# Side-chain swaps in a minibinder against a PIN domain protein

The target is a PIN domain-containing protein from Bacteroidota. Its site is a mostly helical surface with adjoining loops, mixing hydrophobic, polar and charged groups.

Target sequence: MKYFIDTNLILDFLSGREPFAENANAIFNFAYNNQITLFASSQSILTSHYILKKAFPEDKVRKSLSDILDLIEVVSVTKSILQKALKSKHKDYEDAVQIFCAHHIENLEGIITRDLKDFSTSEIPVFAPDEALNLIQKKYL

Starting 75-residue minibinder: MLGLTEEEVERLSIEELEEAIEDYREAIRELKEAIEAGASEEEARRYKKLAAQYMKEMFAAYRQLLKRNKEAAQQ

Predicted starting complex, target first:
Amino acid sequence: MKYFIDTNLILDFLSGREPFAENANAIFNFAYNNQITLFASSQSILTSHYILKKAFPEDKVRKSLSDILDLIEVVSVTKSILQKALKSKHKDYEDAVQIFCAHHIENLEGIITRDLKDFSTSEIPVFAPDEALNLIQKKYL
Amino acid sequence: MLGLTEEEVERLSIEELEEAIEDYREAIRELKEAIEAGASEEEARRYKKLAAQYMKEMFAAYRQLLKRNKEAAQQ
């Protein structure tokens, strides 16, 4: 099973911020066990670095993100993706870029995000973290 | 330092957390190398499970390290 995650899920996982960390940890546990494959855009890695470095030392942020890269797959933001997003009807450009990154993944189950309204225009299924976790758990019961 | 509980992680200094993270990274790398070197199907399953547990513990140490740095910046 393949899922695309947004930046906030990476941050929820790394920061341990409740109430969001419980679902993020559970989803990442399935990835640790090779039961699902998680994808993120290259933009999500850059944005995670930008946010984390405001509060944490550069070397520690880089090491944590390097370890994240060993756990997830990355979709590069290409010129074609940027152009498609610019021409799209999606209201938020950054979200449009994420959606078109996700479109490049074959057999993707969906996008996992806390911001369901921001992704409401997605043709790809969109799940809240608890919804995605329920679907994943049903497959392994 | 491997096999840390949440309580043990909370007691570690910044330097000890950094050491534990390096120990986990090395252990995970060694388990992956053992799998690639031709572990049996049963051994590979056990090594993958242990590597997954170590990765979970390593990220718990990362979260504590980030918390420690946040607390230091607030002082």
């Amino acid at each position: 099973m393949k899922y695309f995650i947004d930046t906030n899920l990476i941050l929820d996982f790394l920061s341990g911020r409740e109430p969001f960390a419980e679902n993020a940890n559970a989803i990442f546990n399935f990835a640790y066990n090779n039961q699902i494959t998680l994808f993120a855009s290259s933009q999500s890695i850059l944005t995670s670095h930008y946010i984390l470095k405001k509060a944490f030392p550069e070397d520690k942020v880089r090491k944590s993100l390097s370890d994240i890269l060993d756990l997830i797959e990355v979709v590069s933001v290409t010129k074609s993706i940027l152009q498609k997003a610019l021409k799209s009807k999606h209201k938020d450009y950054e979200d449009a870029v994420q959606i078109f990154c996700a479109h490049h993944i074959e057999n993707l189950e969906g996008i996992i995000t806390r911001d369901l309204k921001d992704f409401s225009t997605s043709e790809i299924p969109v799940f809240a973290p608890d919804e995605a976790l329920n679907l994943i758990q049903k497959k392994y019961l | 330092m491997l096999g840390l509980t949440e309580e043990e992680v909370e007691r570690l200094s910044i330097e000890e957390l950094e050491e534990a993270i390096e120990d986990y990274r090395e252990a995970i790398r060694e388990l992956k190398e053992a799998i690639e070197a031709g572990a049996s199907e049963e051994e590979a399953r056990r090594y993958k499970k242990l590597a997954a547990q170590y990765m979970k513990e390593m990220f718990a140490a990362y979260r504590q390290l980030l918390k420690r740095n946040k607390e230091a910046a607030q002082q």

All structures and binding outcomes here are computed, and none has been checked by experiment. Each design makes one swap in the running best, and only improvements are carried forward.

## R63->L

Problem. In binder helix 3, R63 hydrogen-bonds to the target's F13 backbone and lies against F13 and L14. Would R63->L hurt the predicted grip?

Solution. Yes, binding is predicted to weaken, with no reliable pose. Leucine's side chain cannot make that hydrogen bond, which probably matters.

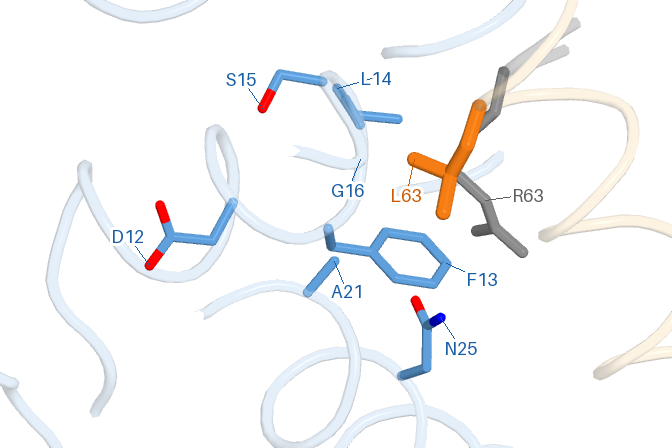
R63->L, with the old side chain gray, the new one orange, and target residues including F13, L14 and N25 blue. Only one of the repeated predictions is pictured each time, with dashes for its possible hydrogen bonds; the text counts only contacts that most of the models share.

## R25->N

Problem. R25, in binder helix 2, forms a salt bridge with target D67. Would you expect R25->N to help engagement?

Solution. No, it is expected to hinder engagement, and the binder's placement becomes uncertain. Neutral asparagine is probably too short to reach D67.

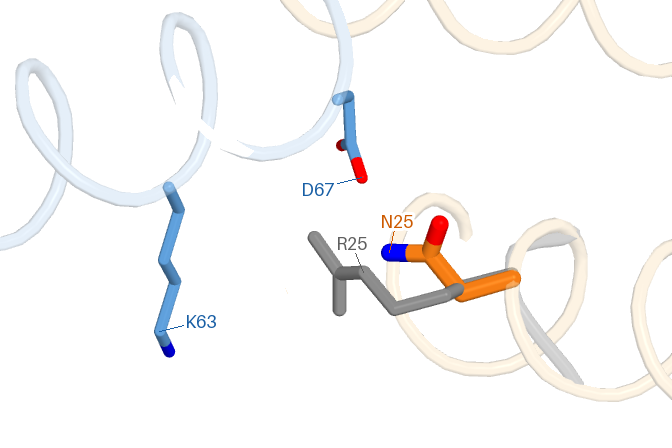
R25->N laid onto the earlier pose, near target K63 and D67.

## M55->H

Problem. M55, in binder helix 3, rests against target Y32 and L71. Does M55->H make a weaker predicted binder?

Solution. Not weaker, just about equivalent in the prediction, so methionine stays. Histidine touches the same pair, apparently an adequate substitute, while binder F59 gains target L71 and binder Y62 bonds to the target's S64 backbone.

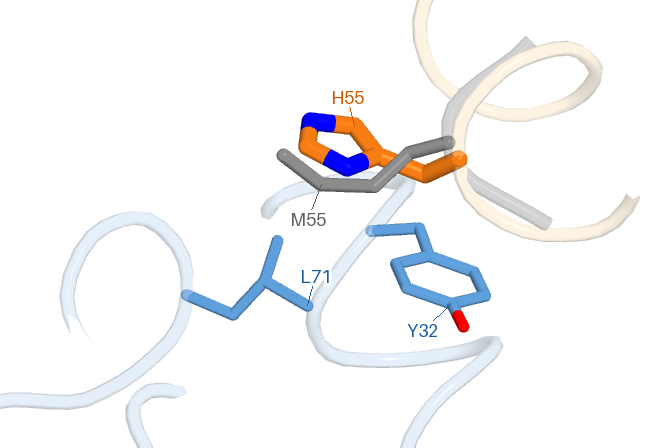
M55->H beside target Y32 and L71.

## M58->R

Problem. M58, in binder helix 3, leans on target D67. In which direction does M58->R push predicted binding?

Solution. Downward, with no dependable modelled pose. Arginine beside aspartate looks attractive, but its long, charged side chain may be hard to accommodate here.

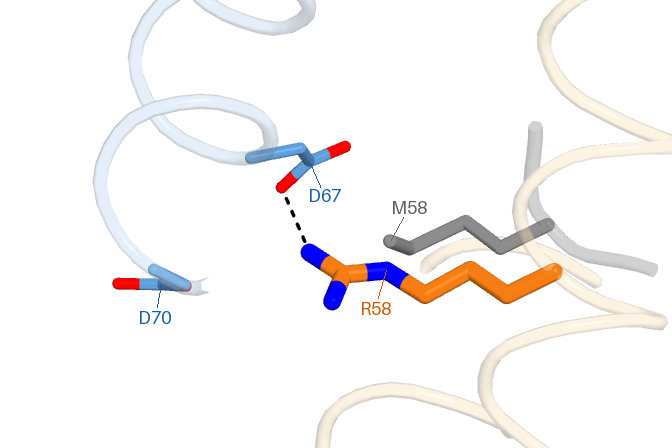
M58->R near target D67 and D70.

## R63->Q

Problem. Binder R63 touches target F13 and L14 and bonds to the F13 backbone. Would R63->Q hurt the predicted grip?

Solution. No, predicted binding improves, making this the running best. Glutamine keeps the backbone bond, meets target G16 and adds a hydrogen bond to target N25. Its amide seems suited to serving both polar partners.

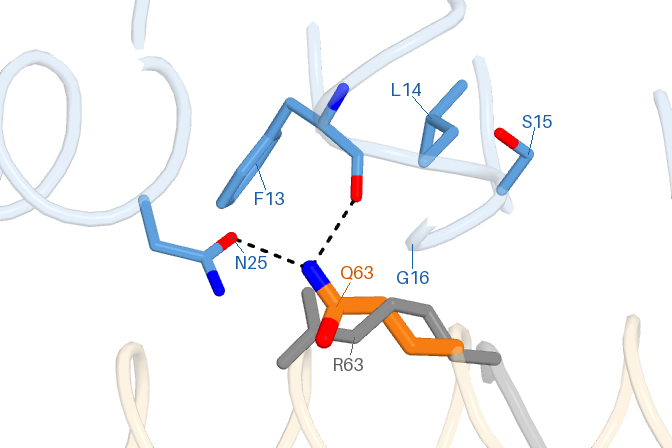
R63->Q with target F13, G16 and N25.

## A52->Q

Problem. A52, in binder helix 3, sits against target Y32 and N33. Would you expect A52->Q to help engagement?

Solution. No, predicted engagement suffers greatly, and no trustworthy pose emerges. The amide may give up water without finding good hydrogen-bond partners.

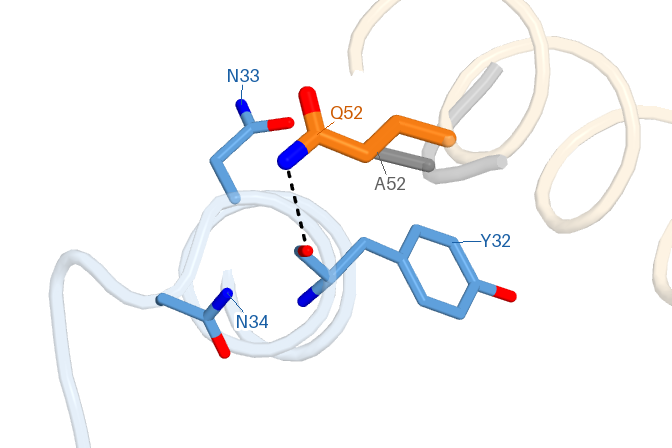
A52->Q beside target Y32, N33 and N34.

## E18->F

Problem. E18, in binder helix 2, lies against target K60 and forms a salt bridge with it. Does E18->F make a weaker predicted binder?

Solution. Yes, a far weaker one in the prediction, with uncertain placement. Either the lost charge pair or the bulky ring could be responsible.

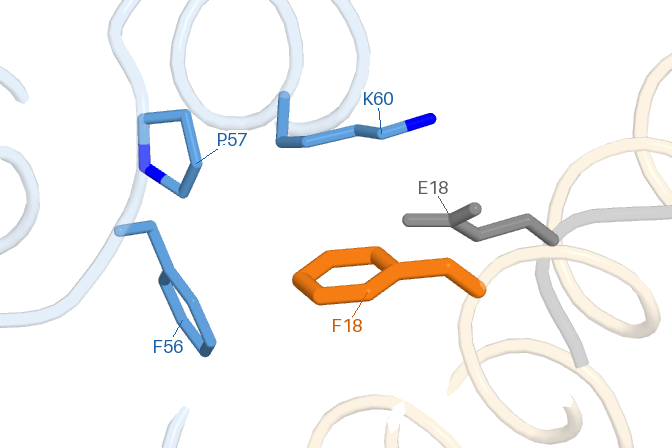
E18->F near target F56, P57 and K60.

## E18->Y

Problem. Binder E18 still pairs with target K60. In which direction does E18->Y push predicted binding?

Solution. Sharply downward, again without a credible modelled pose. Adding a hydroxyl apparently cannot make an aromatic ring suit this spot.

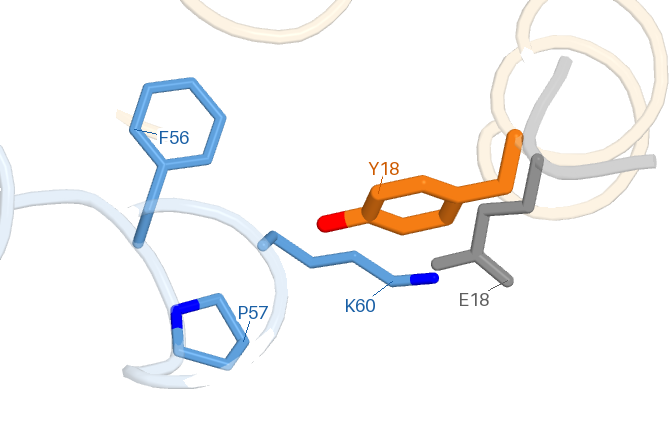
E18->Y near target F56, P57 and K60.

## M55->T

Problem. In the running best, binder M55 touches target Y32. Would M55->T hurt the predicted grip?

Solution. No, the predicted grip improves, and this becomes the running best. Threonine contacts both Y32 and L71 on the target, so its compact, branched shape may let the helix settle more snugly.

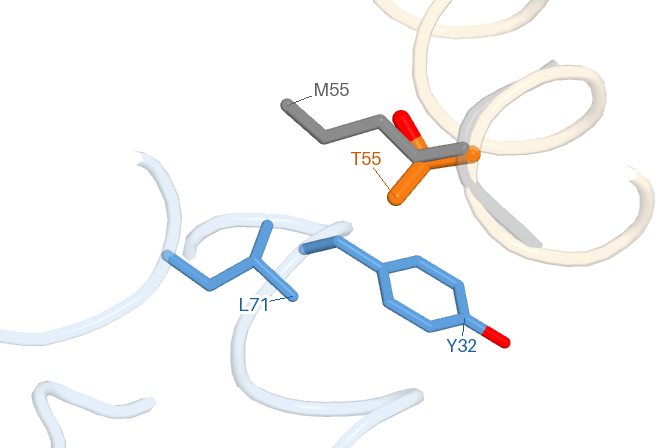
M55->T beside target Y32 and L71.

## Y62->V

Problem. Y62, in binder helix 3, lies on target S64 and D67, hydrogen-bonding to D67 and the target backbone at K63 and S64. Would you expect Y62->V to help engagement?

Solution. No, it is predicted to hinder engagement severely. Valine only grazes target L14, S64 and D67, the pose moves, and binder T55 and Q63 lose contacts. Tyrosine's reach and hydroxyl probably anchor the helix.

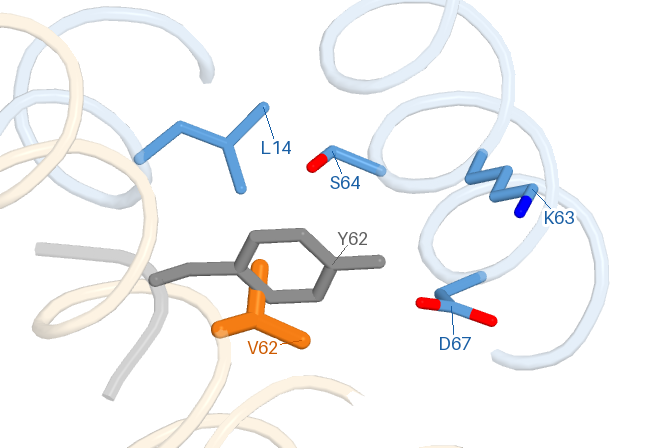
Y62->V with target L14, K63, S64 and D67.

## F59->I

Problem. F59, in binder helix 3, nestles among target F13, L14, D67, I68 and L71. Does F59->I make a weaker predicted binder?

Solution. Yes, predicted binding is far weaker, and the pose is unreliable. Isoleucine likely cannot cover this mostly hydrophobic patch as the broad ring does.

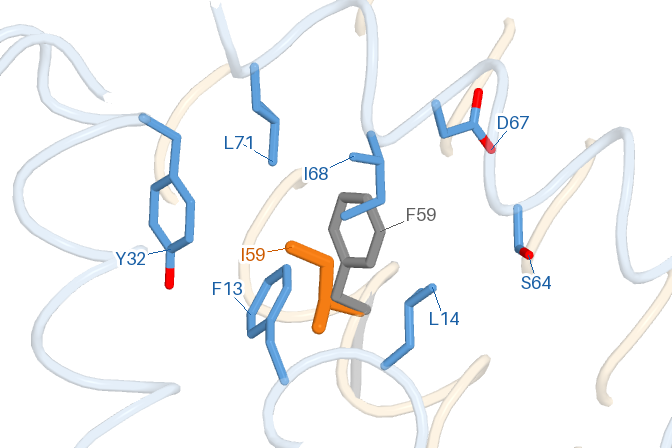
F59->I laid onto the earlier pose, among target F13, L14, I68 and L71.

## T55->A

Problem. Binder T55 contacts target Y32 and L71. In which direction does T55->A push predicted binding?

Solution. Steeply downward, leaving the modelled placement in doubt. Methionine, histidine and threonine all reach target Y32, whereas alanine may be too small.

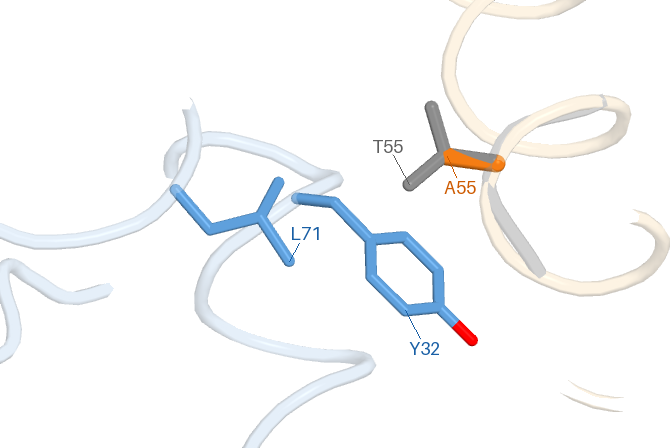
T55->A laid onto the earlier pose, beside target Y32 and L71.

## Q63->Y

Problem. Binder Q63 bonds to the target's N25 and F13 backbone and touches its S15 and G16. Would Q63->Y hurt the predicted grip?

Solution. Yes, predicted binding weakens greatly, with no convincing pose. The rigid ring probably cannot reproduce the amide's bonding geometry.

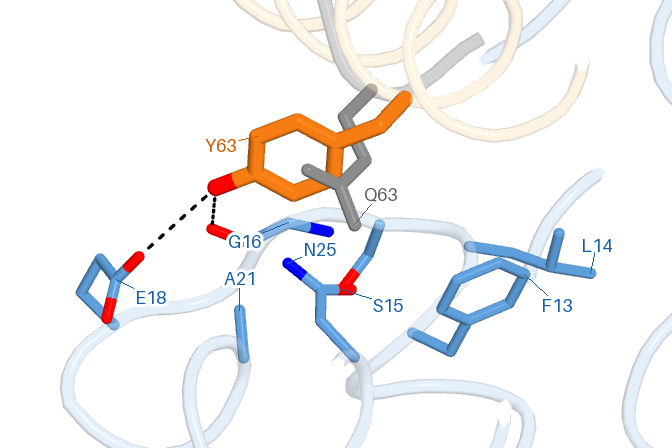
Q63->Y with target F13, S15, G16 and N25.

## Q63->K

Problem. Binder Q63 still links the target's F13 backbone and N25. Would you expect Q63->K to help engagement?

Solution. No, predicted engagement is far worse. Lysine bonds to target N25 and touches F13 but misses its backbone. The pose shifts, and binder T55, F59 and Y62 lose contacts, suggesting that the paired bonds hold the helix in register.

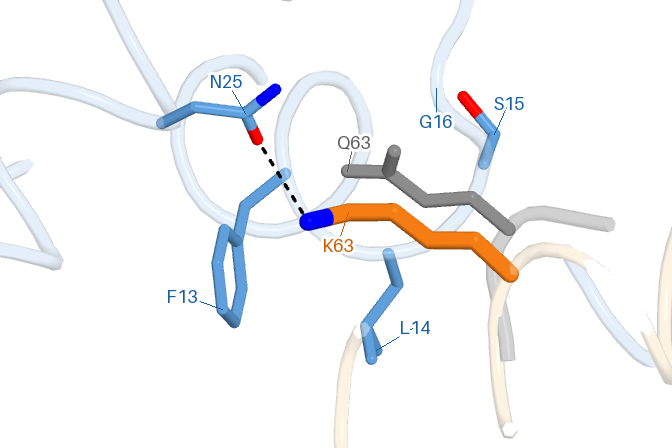
Q63->K with target F13, G16 and N25.

## L66->M

Problem. L66, in binder helix 3, meets target S15 and F56. Does L66->M make a weaker predicted binder?

Solution. Not weaker; it is predicted to be stronger and becomes the running best. Methionine keeps both contacts and adds target L14 and L52, probably because its flexible chain reaches farther.

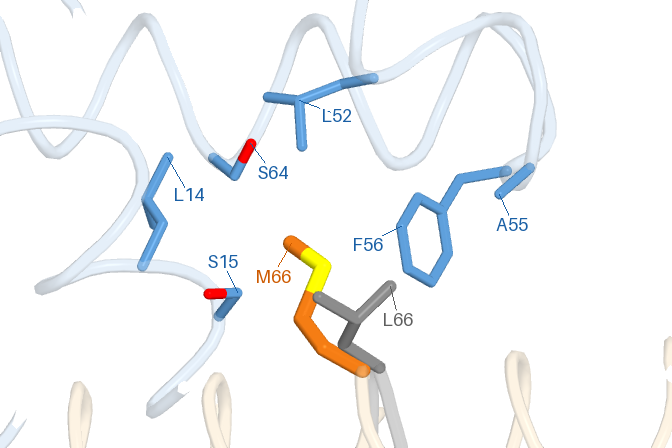
L66->M among target L14, S15, L52 and F56.

## Q63->K alongside M66

Problem. With M66 in place, binder Q63 retains its bonds to target F13 and N25. In which direction does Q63->K now push predicted binding?

Solution. Far downward in the prediction. Lysine keeps the F13 backbone bond this time but misses N25, and binder M66 loses target S15 and L52. Lysine seems to satisfy only one partner at a time.

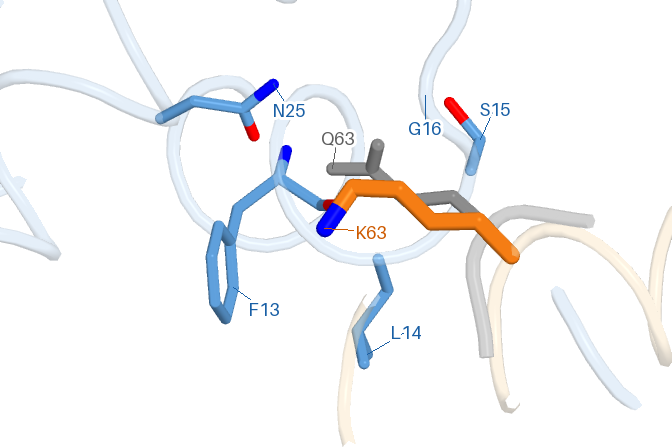
Q63->K near target F13, S15, G16 and N25.

## L65->R

Problem. L65, in binder helix 3, just brushes target F56. Would L65->R hurt the predicted grip?

Solution. No, predicted binding holds about steady, so leucine stays. Arginine scarcely reaches target D67. In a shifted pose, binder I28 and K32 meet target Y32, while binder E18 and E22 lose their salt bridges to target K60 and K63. Gains and losses may cancel.

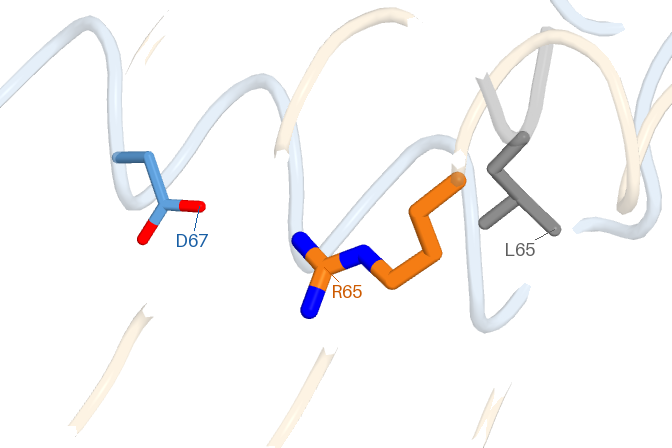
L65->R near target D67.

## A52->M

Problem. Binder A52 touches target Y32 and N33. Would you expect A52->M to help engagement?

Solution. Yes, it is predicted to help, giving a new running best. Methionine lies against target N29, F30 and N33, and its backbone bonds to N29. Nonpolar contact with F30 may explain why it fares better than glutamine.

The pose also shifts, bringing binder I28 and K32 to target Y32 and binder T55 to target N29. The binder's E18 and E22 salt bridges disappear, so they seem dispensable in this arrangement.

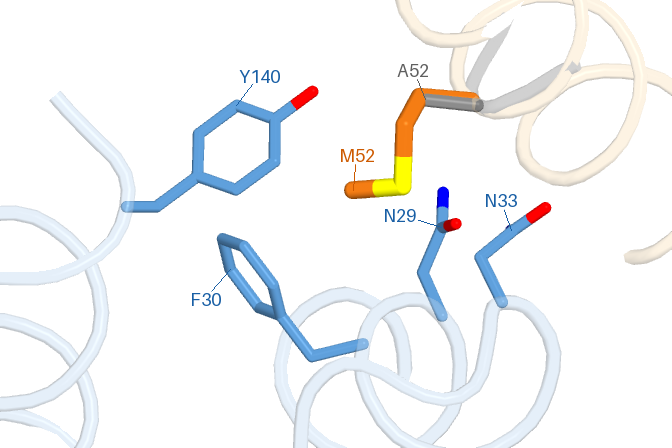
A52->M with the old binder laid onto the new pose, near target N29, F30 and N33.

## M52->D

Problem. Binder M52 covers target N29, F30 and N33. Does M52->D make a weaker predicted binder?

Solution. Yes, predicted binding is weaker. Aspartate keeps the backbone bond to target N29 and bonds to it through its side chain too, but loses methionine's packing, which apparently matters more.

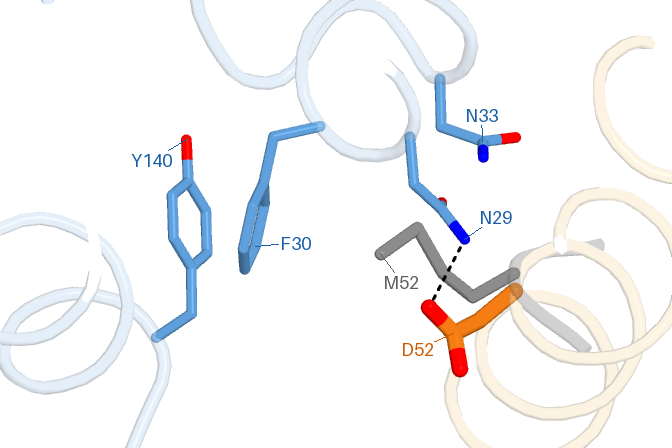
M52->D near target N29, F30 and N33.

## A52->M + M55->T + R63->Q + L66->M

The overall best combines these swaps. It is predicted to bind far better than the start, with a confidently modelled interface.

Final sequence: MLGLTEEEVERLSIEELEEAIEDYREAIRELKEAIEAGASEEEARRYKKLAMQYTKEMFAAYQQLMKRNKEAAQQ

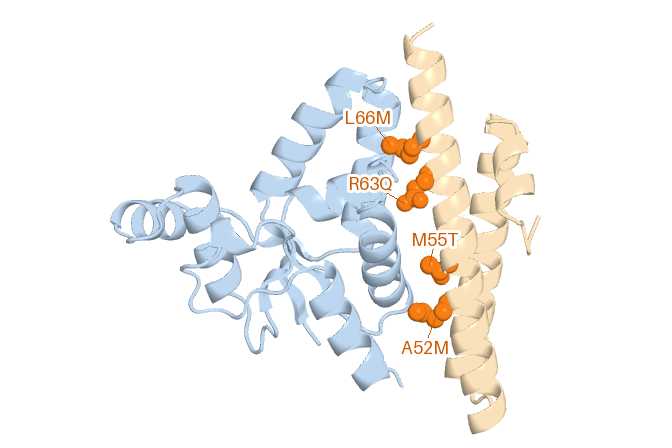
The final complex, with the target pale blue, the binder pale orange and the swapped side chains as orange spheres.

## What this target wants

The predictions favor an interface carried by binder helix 3, with large aromatics at its center. In the final pose, binder F59 lies against target F13, F28, N29 and Y32, and binder Y62 hydrogen-bonds to target D67. Beside them, glutamine is favored at binder position 63, where it links the target's F13 backbone and N25.

On either side, the predictions favor flexible, nonpolar methionine at binder positions 52 and 66, reaching target F30 and F56 respectively, and compact threonine at 55. Binder I28, K32 and M58 add support around target Y32.

The predictions disfavor shrinking binder positions 59 and 62, alanine at 55, glutamine or aspartate at 52, arginine at 58, and leucine, tyrosine or lysine at 63. Aromatics at binder position 18 and asparagine at 25 also fare poorly, though both were tried only before the pose changed.